A tryptophan just ahead of a Cys-Pro-Pro-Cys motif is the landmark of this binding site. The target is a protein-disulfide reductase from a mollusc, or possibly one domain of it, and the binder is a helical miniprotein of 73 residues. All structures and effects on binding described here come from computational prediction, and none from experiment.

Target sequence: MSNKIVEYLGGTVKGNNGSNFVSTESFTGSGKVVGLYFSAHWCPPCRSFTPELARKYTKYKQQYPSFEIVFVSSDRSENDFDSYFSEMPWLALPFNEEGKKNKLMAQFGVRGIPALVILNGETGKVISKDGRADTASETYPTRWKLQ

Starting binder sequence: MEERIYREFLEDFREFLKEEGDEEGLKVLEELIKKLADVPYESPKGKRLREKVFKLYFRYVERFFEFMMRKAQ

Co-folded model of the target and the binder:
Amino acid sequence: MSNKIVEYLGGTVKGNNGSNFVSTESFTGSGKVVGLYFSAHWCPPCRSFTPELARKYTKYKQQYPSFEIVFVSSDRSENDFDSYFSEMPWLALPFNEEGKKNKLMAQFGVRGIPALVILNGETGKVISKDGRADTASETYPTRWKLQ
Amino acid sequence: MEERIYREFLEDFREFLKEEGDEEGLKVLEELIKKLADVPYESPKGKRLREKVFKLYFRYVERFFEFMMRKAQ
């Protein structure tokens, strides 16, 4: 394991068009920021927040290429996961990684969704547990230390 | 597909409130469900009603999430 995010997510994650995989090391390390987005298709506040986050993500990536989001699903079937993930422009923990999902939820105290946890991309230390609320403020790039 | 998933959520949320014994919350939800049934999903009134459901849901986020995780097992 080359960094803490690789320990959390494994060596690869699912790419944004569903059939490709992305090396976890490619978006982690020094100067990187990783958002863990805990969400599910069945969750109405998630359904409202996801399009808004996607719009902001497009802007974020344009201005801050060091930032990445990884969807961590609480969907009950792979079909629901695939359908929901198809609406997202970021990356995802594969649906079959339930053990990793459970460890992450316990590690970061995620007790409800949607939740957005912002991590230092090298150390895995929490920058913010209130990423959803952070995105409602114009100060989120500074708060998240985006570069 | 979004409307169908939302209706499934309403059924789960109703079930949750019944199990919690939250008579006031259940009464509010039942009235909102009735009103939602009378309007198109994508109408302005439909959106406002769904926002009211969201405000109600926000009071229960953690407990409802636990309820949903139990159903998944």

On the target, Trp42 lies in a loop with His41 and Cys43, and Pro44, Pro45 and Arg47 follow in a helix. Nearby loops supply Ser74, Arg76 and the stretch from Arg111 to Pro114. The binder meets this surface with its first and third helices. Each candidate carries one or more mutations in the binder and is compared with the baseline, the best design found up to that point.

The first candidate, Phe54Asn, comes out far ahead in the prediction. In the binder's third helix, Phe54 rests against the target's Pro45, and the smaller, polar asparagine keeps that contact. The contacts alone do not explain so large a gain, though the phenyl ring may be more bulk than this spot comfortably holds. Asn54 becomes part of the baseline.

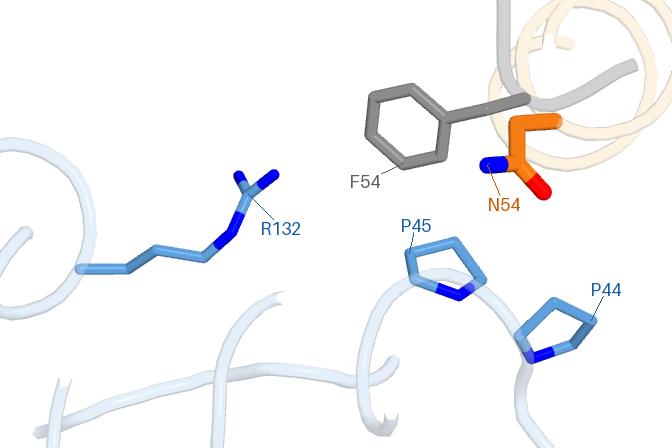
Phe54Asn beside target Pro44, Pro45 and Arg132, with the old side chain in gray, the new one in orange and target residues in blue. The close-ups each come from a single predicted structure, whose polar contacts are dashed; the text follows the consensus of the predictions, so the two can differ.

With Tyr57Glu, one turn along the same helix, the binder is expected to be much weaker. The tyrosine lies against the target's Cys43 and Pro45 and forms a hydrogen bond with the backbone of Ile113. Glutamate only grazes Pro45, and the damage spreads: binder residues Asn54 and Phe58 lose Pro45, while Phe65 loses the target's Ser74. A short, charged side chain seems a poor substitute for a ring that covers nonpolar surface and reaches a backbone partner. Tyr57 stays.

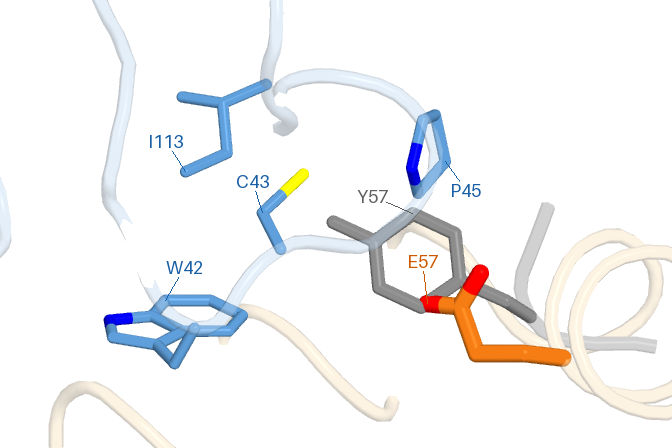
Tyr57Glu with target Trp42, Cys43, Pro45 and Ile113.

Glu62Tyr comes out behind in the prediction. Glu62, also in the third helix, lies along the target's Arg111 and forms a salt bridge with it. Tyrosine still touches Arg111 and adds a contact with Gly112, but it cannot pair charges. Either the lost charge or the added bulk could be responsible, and this candidate cannot distinguish them. The baseline keeps glutamate.

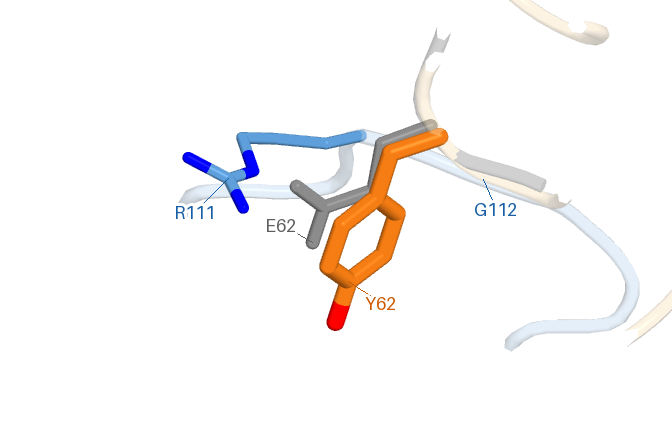
Glu62Tyr with target Arg111 and Gly112.

In the first helix, Glu2Trp is expected to give a weaker binder. Glutamate sits against the target's Arg47 and makes a salt bridge, whereas tryptophan finds no lasting contact with the target. The likely cost is the charge pair, since a large ring offers nothing in return unless it has a surface to lie on. The mutation is dropped.

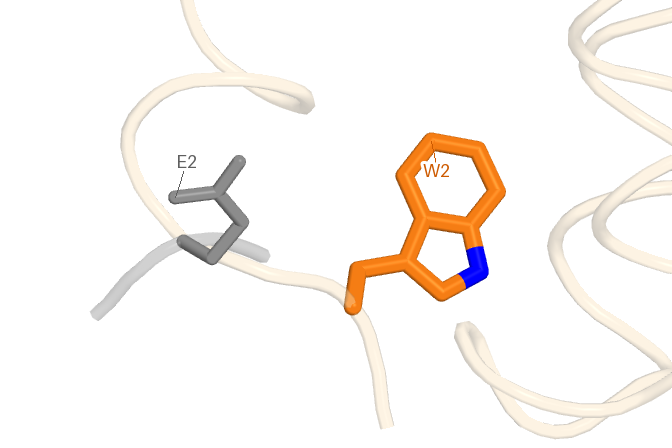
Glu2Trp, with the old binder laid onto the new pose and no target residue near enough to be drawn.

Phe9Trp falls far behind in the prediction. Phe9, in the first helix, rests on the target's Pro44, and tryptophan reaches both Pro44 and Pro45. Elsewhere, however, the binder's Asp12 loses its salt bridge with target Arg76, and the binder's Phe64 comes away from target Trp42. The larger ring probably shifts how the helices sit, so that a local gain is paid for across the interface. Phe9 is retained.

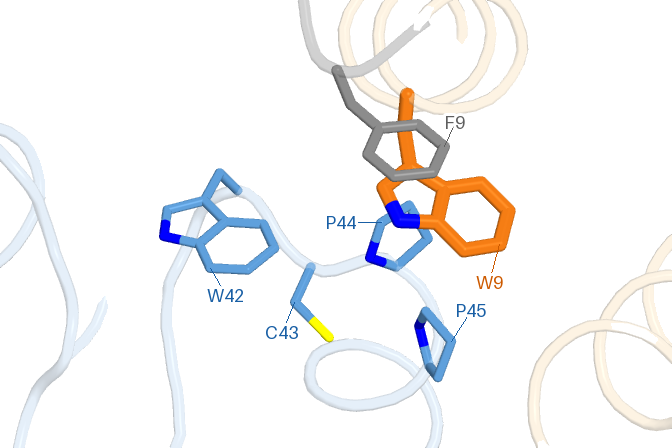
Phe9Trp with target Trp42, Cys43, Pro44 and Pro45.

The next candidate combines Phe58Met and Glu62Arg in the third helix, and it is expected to be a weaker binder. Phe58 touches the target's Pro45 and Pro114, while methionine keeps only Pro45. Arg62 replaces the salt bridge to target Arg111 with a close approach of two positive charges.

Other contacts rearrange as well. The binder's Arg4 pairs with target Asp80, although Glu8 brings a like charge near that same residue. The binder's Tyr57 gains Pro44 but loses its hydrogen bond to Ile113, and Tyr6 and Asn54 lose their proline contacts. Both mutations are plausible liabilities, so the blame cannot be assigned to either, and neither is kept.

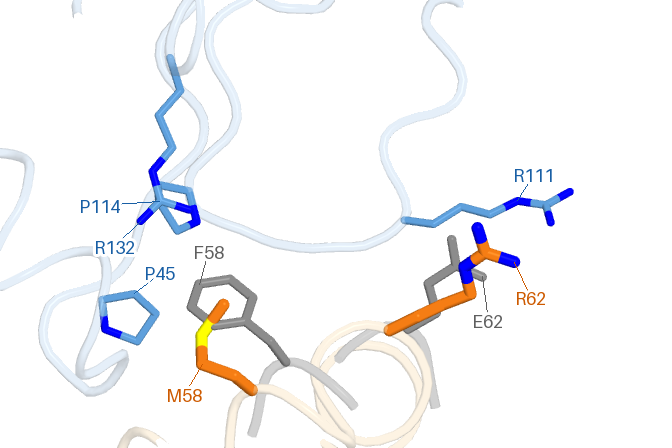
Phe58Met and Glu62Arg with target Pro45, Arg111, Pro114 and Arg132.

Phe65Tyr is expected to be a much stronger binder. Phe65 projects from the third helix into a patch formed by the target's Trp42, Ser74, Met105, Arg111, Gly112 and Ile113. Tyrosine gives up the Arg111 contact, keeps the others and adds a hydrogen bond to Ser74. The gain probably comes from giving that serine a polar partner while a ring still covers the nonpolar residues around it. Tyr65 joins Asn54 in the baseline.

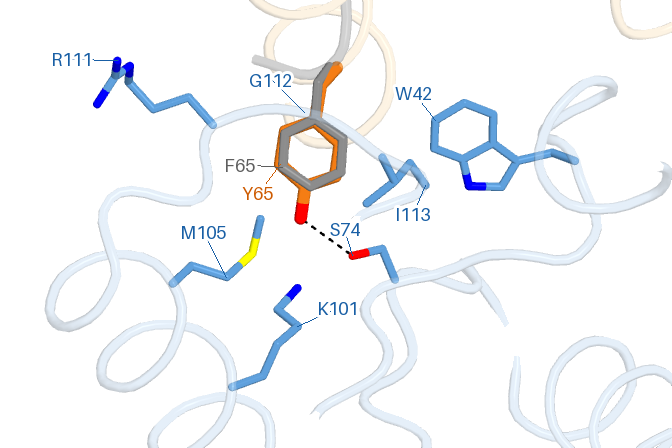
Phe65Tyr with target Trp42, Ser74, Lys101, Met105, Arg111, Gly112 and Ile113.

The same chemical change in the first helix, Phe9Tyr, comes out far behind in the prediction. The ring still rests on the target's Pro44, but the new hydroxyl makes no hydrogen bond to the target, and the binder's Tyr57 loses its contact with target Cys43. These changes look small for such a penalty. Taken with the tryptophan result, they suggest that position 9 has little room for anything larger than phenylalanine, which remains in place.

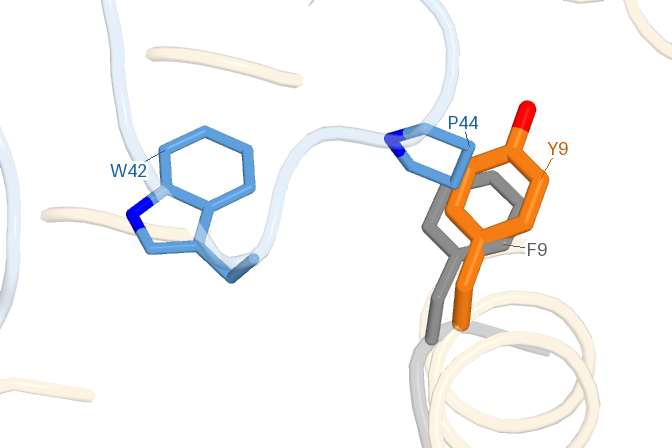
Phe9Tyr with target Trp42 and Pro44.

Glu62Ala leaves the prediction about level. Alanine still touches the target's Arg111, but the salt bridge is gone, so that charge pair appears dispensable in this baseline. The earlier setback with tyrosine may therefore owe more to bulk than to lost charge, although the baseline has changed in between. With no gain to carry forward, Glu62 stays.

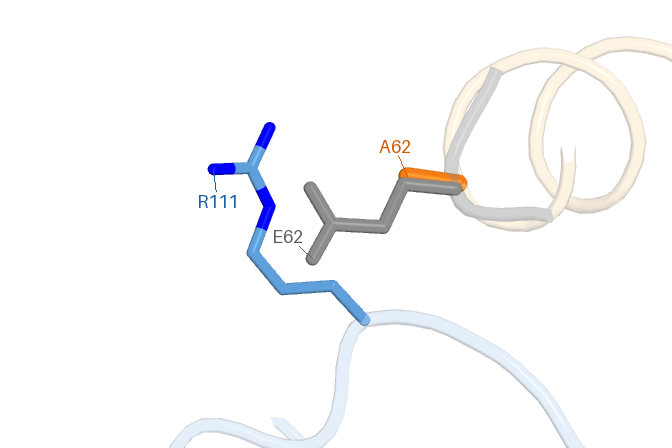
Glu62Ala with target Arg111.

Arg4Lys and Tyr6Leu, made together in the first helix, come out ahead in the prediction. Neither arginine nor lysine at position 4 holds a persistent contact with the target. Tyr6 touches the target's Pro44 and leucine does not, but the binder's Tyr57 now reaches that proline. The smaller residue may let Tyr57 settle more closely, yet the contacts give no firm explanation, and neither mutation is tested alone. Both enter the baseline.

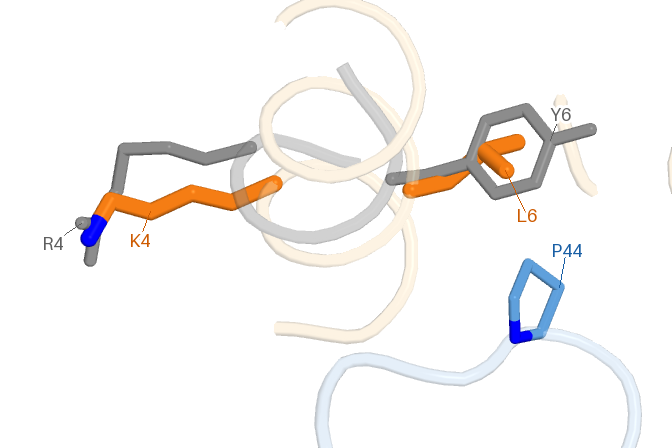
Tyr6Leu and Arg4Lys, with target Pro44.

Pairing Phe9Tyr with Tyr57Phe gives what is expected to be a much weaker binder. In the baseline, Phe9 rests on the target's Pro44, while Tyr57 spans Cys43, Pro44 and Pro45 and bonds to the Ile113 backbone. The candidate has no reliably predicted placement on the target, so its contacts cannot be read. Phenylalanine lacks the hydroxyl that presumably makes the bond to Ile113, but Phe9Tyr is already costly on its own, so the value of that hydroxyl remains unresolved. The pair is discarded.

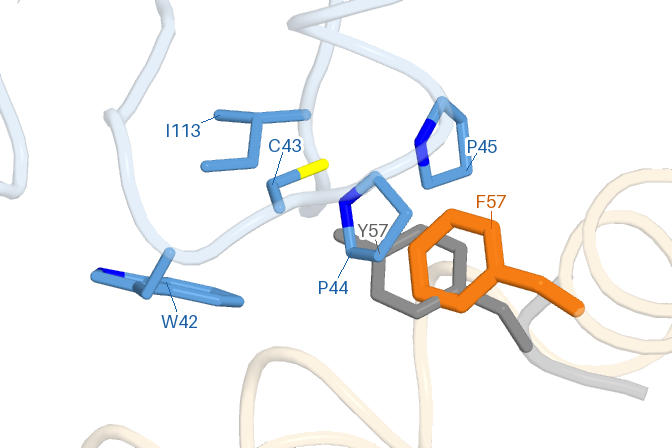
Tyr57Phe with target Trp42, Cys43, Pro44, Pro45 and Ile113.

Phe64Pro with Met68Gly lands far behind in the prediction. Both original side chains lie against the target's Trp42, and Met68 also touches Arg76 and forms a hydrogen bond to it through its own backbone. The mutant cannot be positioned on the target with confidence. Proline interrupts a helix's hydrogen bonding and glycine makes it more flexible, so the pair probably unsettles the third helix as well as uncovering Trp42. Their separate effects are unknown, and the baseline is unchanged.

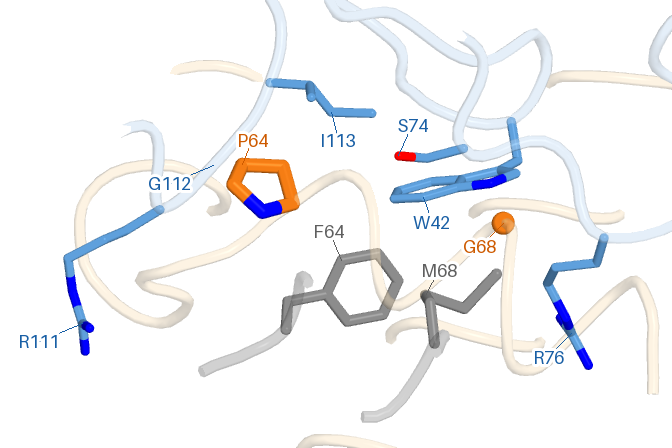
Met68Gly and Phe64Pro, with the variant laid onto the earlier design's pose, beside target Trp42, Ser74, Arg76, Arg111, Gly112 and Ile113.

With Tyr65His, the binder is expected to be about as strong as the baseline. Histidine keeps the hydrogen bond to the target's Ser74 and the contacts with Trp42, Met105 and Ile113. It loses Gly112, and the binder's Met69 loses target Trp42 and Arg76, with little apparent cost. That two different rings fare alike supports the inference that this position rewards an aromatic side chain able to bond with Ser74. Tyr65 is retained.

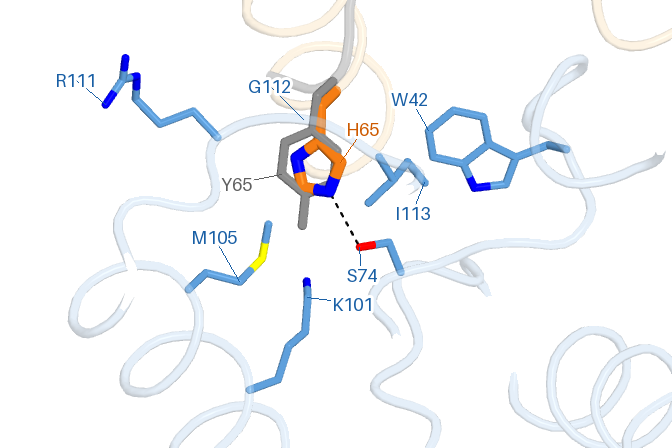
Tyr65His with target Trp42, Ser74, Lys101, Met105, Arg111, Gly112 and Ile113.

A candidate carrying Asn54Met and Tyr57Trp is expected to be a far weaker binder. The original residues share the target's Pro45, and Tyr57 also holds Cys43, Pro44 and the Ile113 backbone. The prediction finds no trustworthy arrangement for the mutant complex. Enlarging two neighbors on one helix face may crowd the prolines, and tryptophan may be unable to reproduce the tyrosine's hydrogen bond, but the two effects cannot be separated. Neither mutation is adopted.

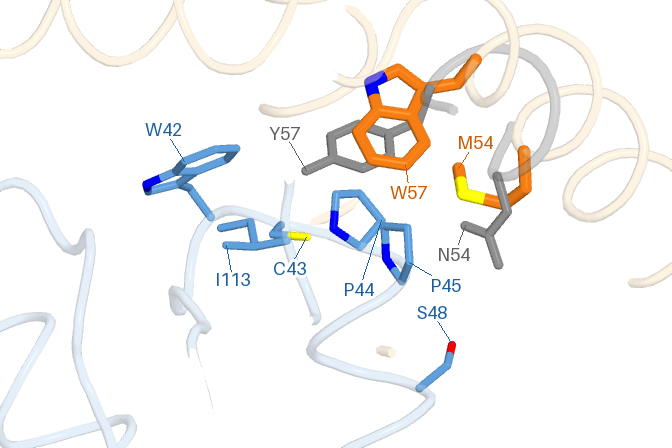
Tyr57Trp and Asn54Met with target Trp42, Cys43, Pro44, Pro45, Ser48 and Ile113.

Lys71Glu comes out neither ahead nor behind in the prediction. Near the end of the third helix, Lys71 places a positive charge close to the target's Arg76. Glutamate removes that clash of charges but forms no stable contact in its place. Meanwhile the binder's Glu66 loses a salt bridge with target Arg111, and Met69 loses target Trp42 and Arg76. These changes may cancel, or each may simply matter little. Lys71 stays.

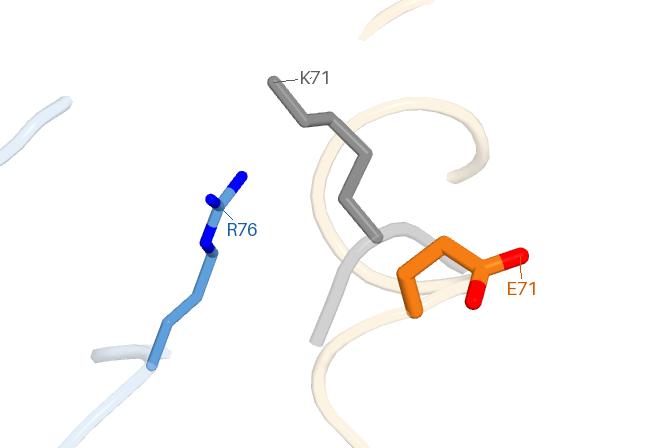
Lys71Glu with target Arg76.

Val53Tyr together with Phe58Thr, both in the third helix, comes out far behind in the prediction. Valine only brushes the target's Pro44, and tyrosine makes fuller contact there. Threonine, however, scarcely reaches Pro45 and leaves Pro114, both of which Phe58 covers. The binder's Asn54 gains a hydrogen bond to target Ser48, and Ile5 loses its contact with target Arg47. Losing the ring at position 58 is a plausible cause, as is crowding at position 53, and the pair is not kept.

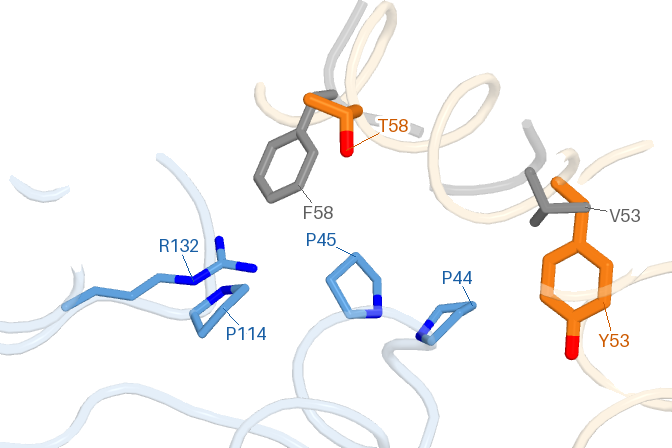
Phe58Thr and Val53Tyr with target Pro44, Pro45, Pro114 and Arg132.

The best design overall carries Arg4Lys, Tyr6Leu, Phe54Asn and Phe65Tyr. It comes out far ahead of the starting binder in the prediction, and its interface is modelled with confidence.

Final binder sequence: MEEKILREFLEDFREFLKEEGDEEGLKVLEELIKKLADVPYESPKGKRLREKVNKLYFRYVERFYEFMMRKAQ

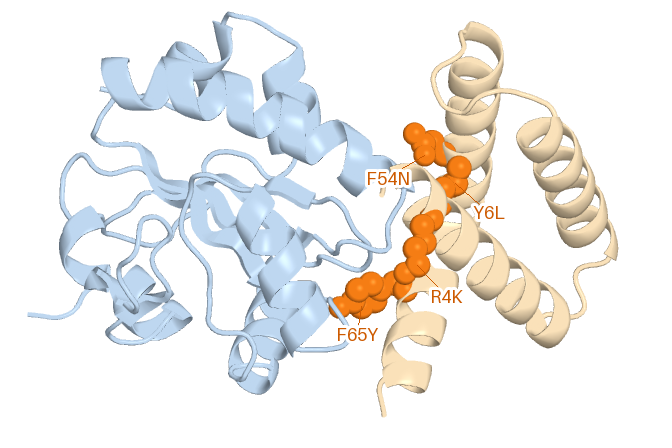
The final complex, with the target in pale blue, the binder in pale orange and the side chains that differ from the start as orange spheres.

The predictions favor a binder that covers the target's tryptophan and prolines with closely fitted rings. At binder position 9 they favor phenylalanine against Pro44, and at position 57 a tyrosine that lies across Cys43 and both prolines while bonding to the Ile113 backbone. Position 65 does best with an aromatic side chain that can form a hydrogen bond to target Ser74, either tyrosine or histidine. At position 54, beside Pro45, the small, polar asparagine is preferred to phenylalanine. The binder's Phe58, spanning target Pro45 and Pro114, and Phe64 and Met68, on target Trp42, also seem worth keeping, although they are changed only in pairs. Lys4 and Leu6 are likewise favored only as a pair.

Among the charged positions, the predictions favor glutamate over tryptophan at binder position 2, opposite target Arg47. They accept glutamate or alanine at position 62 and are indifferent between lysine and glutamate at 71. They count against larger rings at position 9, glutamate at 57 and tyrosine at 62. With less certainty about the individual mutations, they also discourage a positive charge at 62 facing target Arg111, added bulk at 53, 54 and 57 beside the prolines, and proline or glycine in the stretch of helix that covers Trp42.